# Editing a minibinder against a VOC domain-containing protein

The target is a VOC domain-containing protein from Coriobacteriaceae.

Target sequence: MQLSYAHTGIPITHQLGGMRYAPPMKLWISDPTISPDGIEYLYFEEGSPAPSMMKTHTHVALSTDDLDEAAAWCDEVVLGPFEDEPLPGMKQDVLFARKDDLLIEFCCSQ

Starting binder: MDKEESKELLEQLERVAEILLDFLEKAKSIPDPELRKIIQNFEKNLVKALQKIIEEQKRKLKNQ

Predicted complex (target, then binder):
């Protein structure tokens, strides 16, 4: 499998301007491609059903060409797979997995 | 995983670690001291977790 760095995500305690909202997870997300620091900030509202590890750990996001092999390399799937479309027409499959103490978001273009 | 695939995975993980270490160094220049502390702590923990995985991957490669 191929792996390449995409972004880092940091959970924070307050909403920032310019965040998009993901209603199923009660989650506000910043865009790391326009952030001056390149960081994806995540604000989880009270009562968010997101897994505890996502609320408490920084994650590294990696692009991969093989989502199944990526998940199999890890110890546990934390969330997903699910479809995401960060830009119109740019669909990807996403999952969050744990390898040891590392939280990894894997992204695979459709 | 064969030896060539294991070596490639290790190289890719090492490139990711280099990127994260660069972020950690740049975070030292964040002007807000509270934000700087939060980001440095999160980035340090991420790098530490990845470095453990890299060391395990190195051990696997030696044993092939």
């Amino acid at each position: 499998m191929q792996l390449s760095y995409a972004h880092t995500g940091i959970p924070i305690t307050h909403q920032l301007g310019g965040m998009r909202y993901a209603p199923p997870m009660k989650l506000w997300i910043s865009d790391p491609t326009i952030s001056p620091d390149g960081i994806e900030y995540l604000y989880f509202e009270e009562g968010s059903p997101a897994p505890s590890m996502m609320k408490t750990h920084t994650h590294v996001a990696l692009s991969t060409d093989d989502l199944d092999e990526a998940a199999a390399w890890c110890d546990e799937v934390v969330l997903g797979p699910f479809e995401d479309e960060p830009l119109p027409g740019m669909k990807q499959d996403v999952l969050f997995a744990r390898k040891d103490d590392l939280l990894i978001e894997f992204c695979c273009s459709q | 995983m064969d030896k060539e695939e294991s070596k490639e995975l290790l190289e890719q993980l090492e490139r990711v670690a280099e990127i994260l270490l660069d972020f950690l160094e740049k975070a030292k220049s964040i002007p807000d001291p509270e934000l700087r502390k939060i980001i440095q702590n999160f980035e340090k923990n991420l790098v530490k977790a990845l470095q453990k995985i890299i060391e395990e991957q190195k051990r696997k490669l030696k044993n092939q």

All structures and effects here come from computational prediction, and none has been confirmed by experiment.

## The binder's helices against target Leu102 and Trp73

Problem: The starting binder is the first reference. What follows from editing its leucine 9 to isoleucine and leucine 46 to glutamine?

Solution: The predicted effect is strongly negative. In the reference, binder Leu9 rests against target Met1, Leu3 and Trp73, while Leu46 lies on target Thr58, His59, Val60 and Leu102. The candidate cannot be placed reliably. Polar glutamine plausibly suits that largely nonpolar patch poorly, though either edit could contribute.

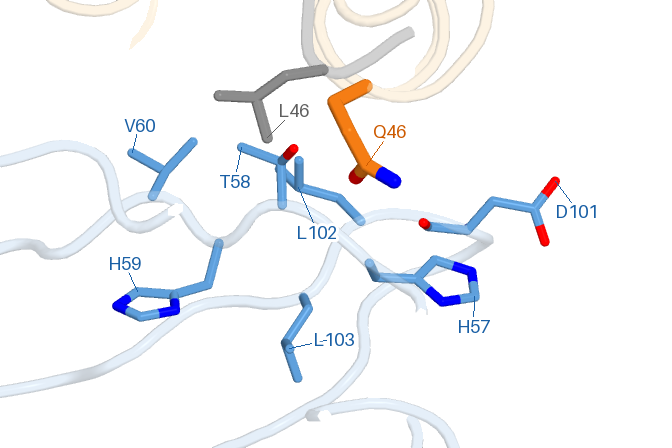
Leucine 46 to glutamine, with the old side chain gray, the new one orange and target residues, including Thr58, Val60 and Leu102, blue. In every panel, a dashed line is a polar contact in that particular model; the discussion ignores those that don't recur across predictions.

Problem: How does the binder respond to leucine 35 to arginine, alanine 49 to lysine and glutamine 57 to glutamate, all on its second helix?

Solution: The modelled interaction gets stronger, and this candidate becomes the reference. Binder Leu35 has no steady partner, whereas Arg35 forms a salt bridge with target Asp37. Lys49 keeps alanine's packing against target Asp101 and Leu102 and adds a hydrogen bond to the Asp101 backbone. Glu57 turns a glancing contact with target Trp73 into a hydrogen bond. Any of these polar additions may be responsible.

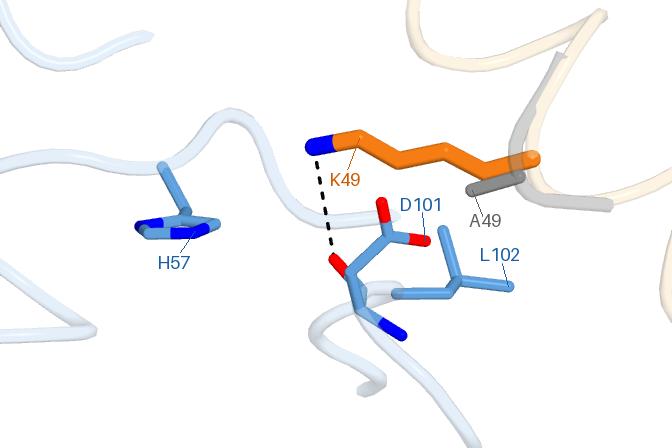
Alanine 49 to lysine, beside target His57, Asp101 and Leu102.

Problem: What do two aromatic edits, arginine 35 to phenylalanine and leucine 46 to tryptophan, do?

Solution: They are predicted to weaken binding greatly. Binder Phe35 touches target Asp37 and Ile39 but cannot form the salt bridge. Trp46 keeps most of leucine's partners, reaches target Ile104 and hydrogen bonds to the Leu103 backbone. Meanwhile, binder Leu9 loses target Leu3, and binder Val16 loses target Tyr5, suggesting that extra bulk shifts the first helix.

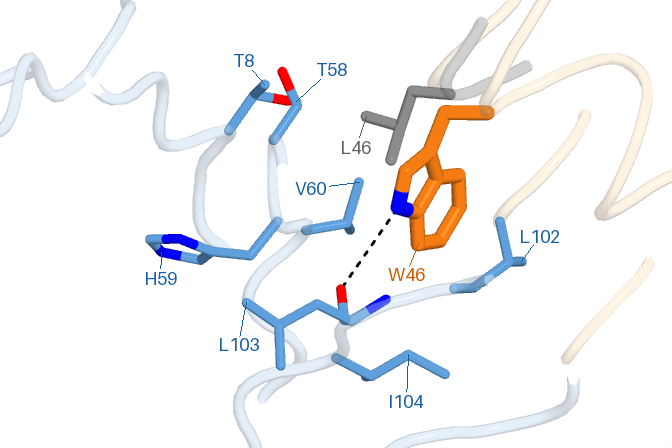
Leucine 46 to tryptophan, among target Thr58, Val60, Leu102, Leu103 and Ile104.

Problem: What is the effect of leucine 13 to methionine, isoleucine 19 to valine and leucine 46 to arginine?

Solution: This candidate is far inferior by the score, and its placement is uncertain. In the reference, binder Leu13 meets target Trp73 and Ile19 meets target Tyr5. Their replacements stay nonpolar, so the likelier culprit is the charge introduced opposite target Val60 and Leu102.

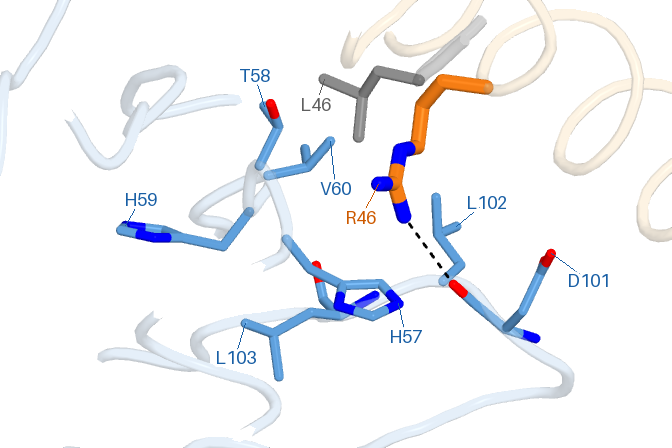
Leucine 46 to arginine, near target Thr58, Val60 and Leu102.

Problem: How does a candidate with leucine 9 to tyrosine, isoleucine 30 to histidine and isoleucine 53 to glutamine fare?

Solution: The combination is predicted to be very damaging, with no dependable bound arrangement. Binder Ile30, in the connecting loop, has no steady contact in the reference, but Leu9 and Ile53 both lean on target Trp73. Changing the shape and polarity of both may disrupt packing around that ring.

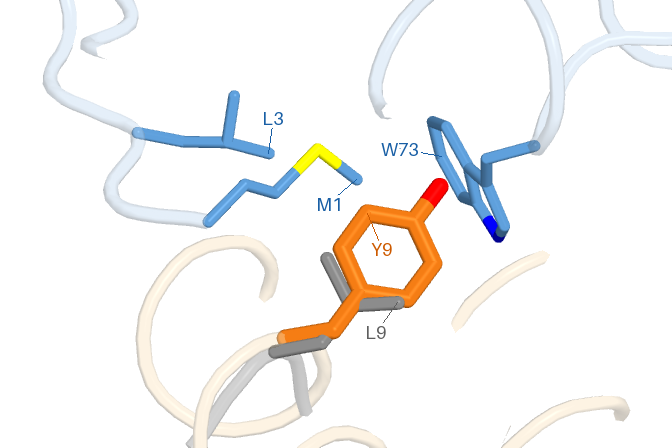
Leucine 9 to tyrosine, with the candidate laid onto the reference pose beside target Met1, Leu3 and Trp73.

Problem: What happens with isoleucine 19 to methionine and isoleucine 53 to alanine?

Solution: The modelled interaction gets weaker. Binder Met19 still lies against target Tyr5. Ile53, however, covers target Trp73, Lys99 and Leu102, while alanine only grazes the latter two, and binder Leu46 also loses target Leu102. A methyl group is probably too short to fill this space.

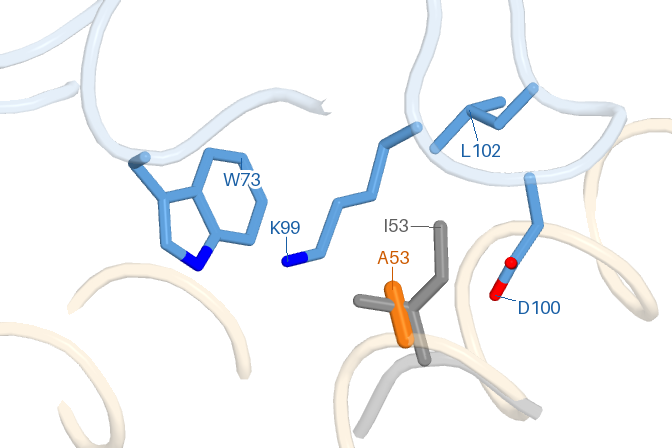
Isoleucine 53 to alanine, facing target Trp73, Lys99, Asp100 and Leu102.

Problem: What if leucine 9 to tyrosine is paired with lysine 49 to valine?

Solution: Predicted binding weakens sharply. Binder Tyr9 keeps leucine's partners. Val49 still touches target Asp101 and Leu102 but loses the backbone hydrogen bond, and binder Glu57 loses its bond to target Trp73. Those losses may matter, although a poor fit of the larger tyrosine remains possible.

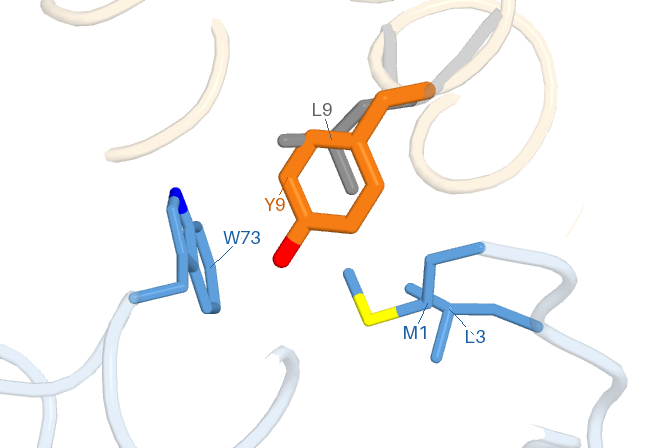
Leucine 9 to tyrosine, against target Met1, Leu3 and Trp73.

## The target's strands at Tyr5, Ile10 and Val60

Problem: Where do valine 16 to glycine, phenylalanine 42 to tyrosine and lysine 52 to tyrosine lead?

Solution: The predicted effect is heavily negative, and no trustworthy complex emerges. In the reference, binder Val16 contacts target Tyr5 and Leu62, Phe42 contacts target Ile10 and Thr58, and binder Lys52 has no steady partner. Glycine removes a packing side chain and tends to destabilize helices, which offers one possible explanation.

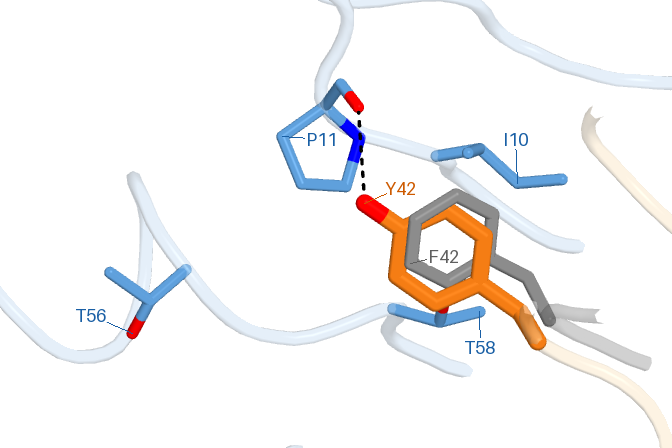
Phenylalanine 42 to tyrosine, near target Ile10, Pro11 and Thr58.

Problem: How do leucine 46 to serine and glutamate 57 to arginine compare with the reference?

Solution: By the score, the pair is far inferior, and the binder's position is unresolved. Small, polar serine probably leaves target Val60 and Leu102 poorly covered, while arginine cannot accept a hydrogen bond from target Trp73 as glutamate can.

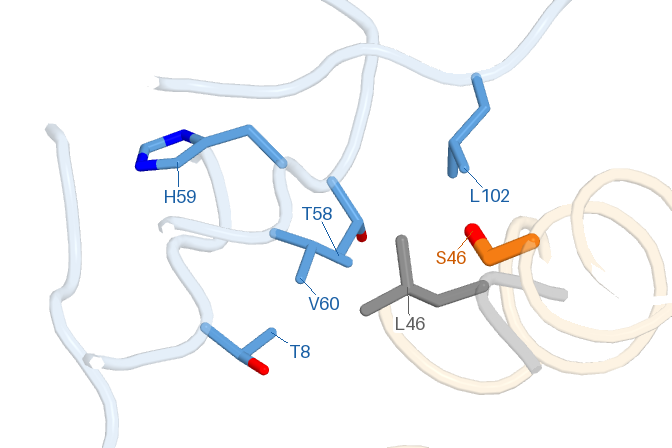
Leucine 46 to serine, opposite target Thr58, His59, Val60 and Leu102.

Problem: What results from valine 16 to tyrosine, isoleucine 19 to valine and arginine 35 to phenylalanine?

Solution: The modelled interaction gets much weaker, leaving no reliable pose to inspect. Tyrosine may crowd the space by target Tyr5 and Leu62, valine shortens another neighbor of Tyr5, and phenylalanine removes the charge that pairs with target Asp37. Their shares cannot be separated.

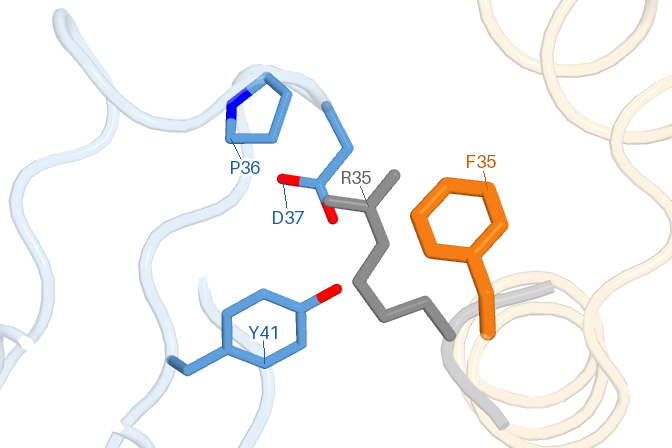
Arginine 35 to phenylalanine, with the candidate laid onto the reference pose near target Pro36, Asp37 and Tyr41.

Problem: What about valine 16 to isoleucine with glutamate 57 to methionine?

Solution: These edits are predicted to be tolerated, with little change, so the reference stays. Binder Ile16 retains target Tyr5 and Leu62 and also reaches Leu3. Met57 gives up the hydrogen bond and merely brushes target Trp73. A gain may offset a loss, or both may be minor.

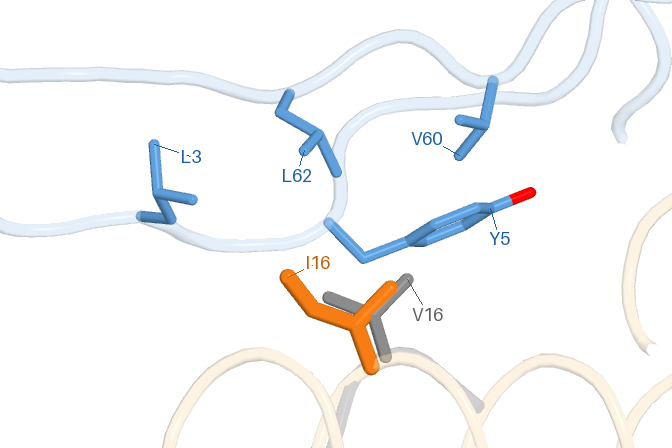
Valine 16 to isoleucine, among target Leu3, Tyr5, Val60 and Leu62.

Problem: How does the interface take leucine 46 to phenylalanine and isoleucine 53 to phenylalanine?

Solution: The pair is predicted to weaken binding. Binder Phe46 keeps leucine's partners, while Phe53 holds target Trp73 and Lys99 but trades Leu102 for Asp100. Some packing appears elsewhere, yet the hydrogen bonds of binder Lys49 and Glu57 disappear. The rings may alter how the helix sits, suggesting that shape matters alongside hydrophobicity.

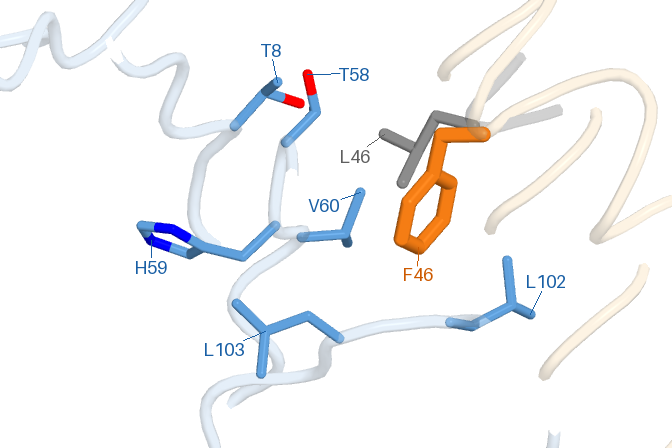
Leucine 46 to phenylalanine, against target Thr58, His59, Val60 and Leu102.

## The target's Asp37 loop and the interface rim

Problem: What comes of phenylalanine 23 to arginine and isoleucine 38 to leucine?

Solution: The predicted effect is positive, and both edits enter the reference. Binder Phe23 rests on target Asp37 and Ile39. Arg23 instead lies along target Tyr5 and hydrogen bonds to it and to the Asp37 backbone. Leu38 skims target Tyr41, where isoleucine has no steady contact, and binder Glu8 gains a bond to target Gln2. Arginine's long, polar-tipped chain seems suited to this edge, though it is not tested alone.

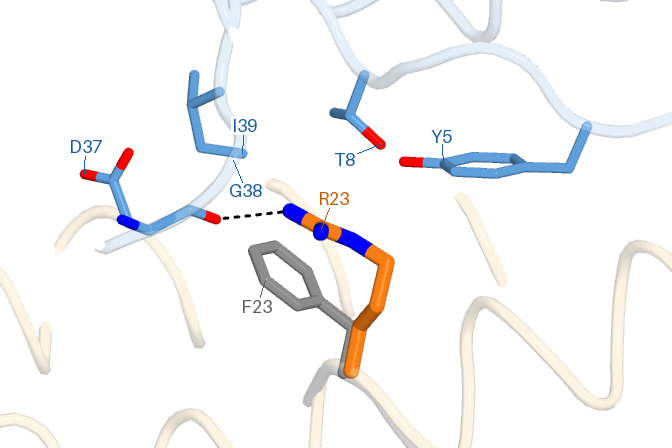
Phenylalanine 23 to arginine, beside target Tyr5, Asp37 and Ile39.

Problem: How does a candidate carrying glutamate 18 to glutamine and phenylalanine 42 to alanine compare?

Solution: It is superior by the score and becomes the reference. Binder position 18 has no steady contact before or after. Ala42 still touches target Ile10 and Thr58, while binder Leu38 now reaches target Ile10 and binder Ile30 reaches target Asp37. Removing the ring may let this end settle closer, although the lost charge at 18 could also contribute.

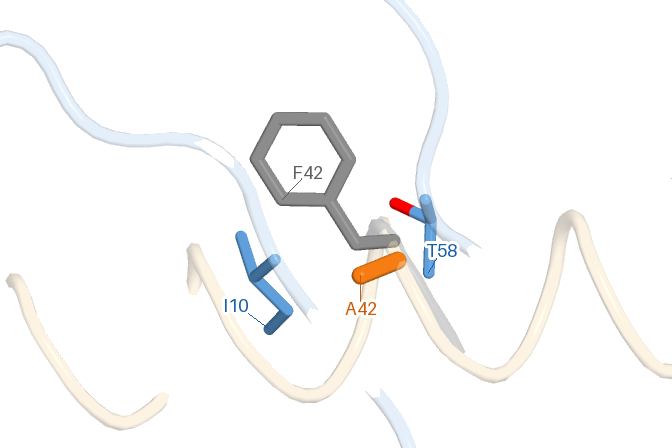
Phenylalanine 42 to alanine, facing target Ile10 and Thr58.

Problem: What do glutamate 43 to leucine and glutamate 57 to aspartate do?

Solution: The predicted effect is about neutral, and neither is kept. Binder Leu43 preserves packing against target Thr8 without glutamate's hydrogen bond, and the shorter Asp57 hardly reaches target Trp73. Binder Arg23 also loses its bond to target Tyr5. New packing of binder Leu9 against target Met1 and Leu3 may compensate.

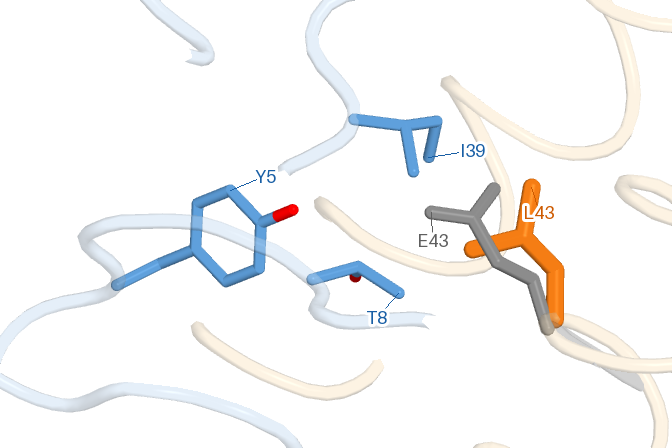
Glutamate 43 to leucine, near target Tyr5, Thr8 and Ile39.

Problem: What is the outcome of alanine 17 to valine and proline 33 to glutamate?

Solution: The modelled interaction stays much the same, as does the reference. Neither binder position steadily touches the target before or after, which fits the result. A salt bridge appears between binder Glu57 and target Lys99 without evident benefit.

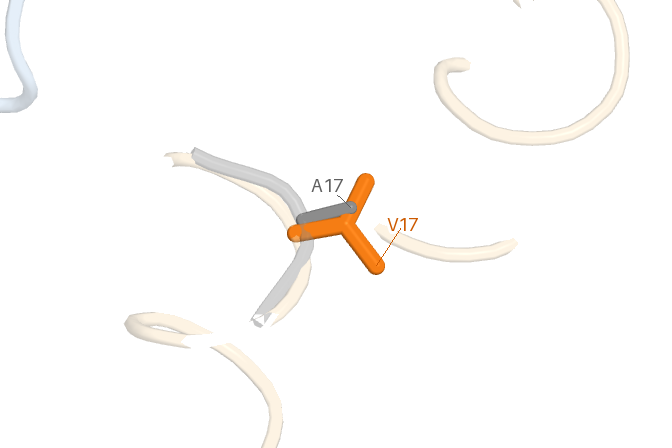
Alanine 17 to valine, with no target residue close enough to draw.

Problem: How do leucine 13 to lysine, glutamate 43 to arginine and lysine 60 to leucine play out?

Solution: The candidate is roughly level by the score and is not adopted. Binder Lys13 keeps target Trp73 and adds Leu3, presumably through its hydrocarbon stem. Arg43 exchanges target Thr8 for a bond to the Asp37 backbone, and Leu60 removes a like charge near target Lys99. Losses may balance these gains: binder Leu9 leaves target Trp73, and Arg23 no longer bonds to target Tyr5.

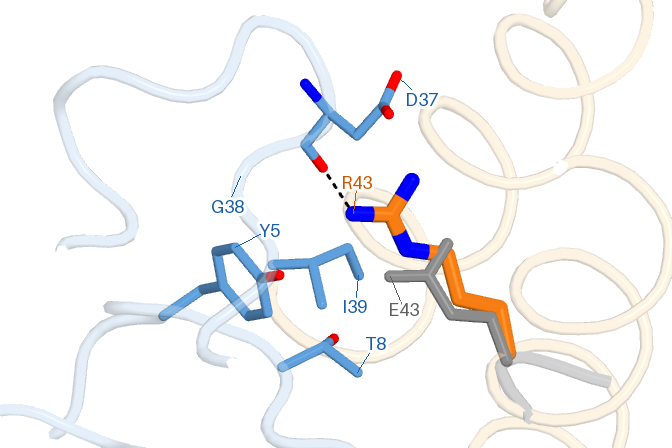
Glutamate 43 to arginine, beside target Thr8, Asp37 and Ile39.

## The whole interface

The best design overall is the reference completed by glutamate 18 to glutamine and phenylalanine 42 to alanine. It also carries Arg23, Arg35, Leu38, Lys49 and Glu57. It is far superior to the start by the score, with a confidently predicted interface.

Final binder: MDKEESKELLEQLERVAQILLDRLEKAKSIPDPERRKLIQNAEKNLVKKLQKIIEEEKRKLKNQ

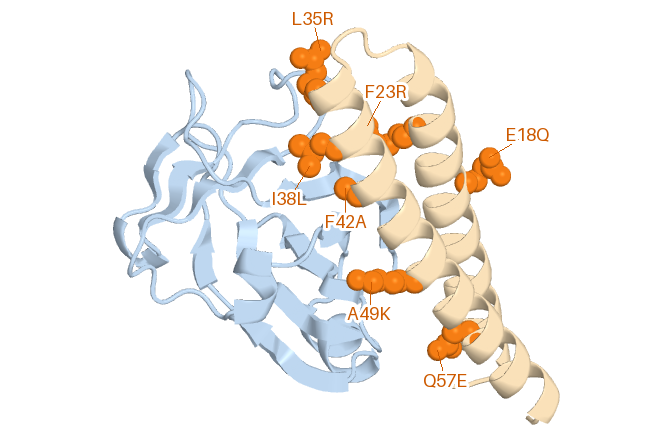
The final complex, with the target pale blue, the binder pale orange and side chains that differ from the start as orange spheres.

The predictions favor a core of medium-sized aliphatic side chains: binder Leu46 against target Thr58 and Val60, Ile53 against target Trp73 and Leu102, Leu9 beside target Trp73, and valine or isoleucine at 16 near target Tyr5. At binder position 42, alanine appears sufficient.

Around that core, they favor long polar side chains with specific partners: binder Arg23 for target Tyr5 and the Asp37 backbone, Arg35 for the charge of target Asp37, and Lys49 for the backbone of target Asp101. Binder positions 13, 17, 33, 43, 57 and 60 appear more permissive.

They disfavor polar, charged or aromatic replacements at binder position 46, alanine, glutamine or phenylalanine at 53, glycine or tyrosine at 16, tyrosine at 9, and nonpolar substitutes for Arg35 or Lys49. Because every candidate combines edits, each of these single-position preferences remains an inference.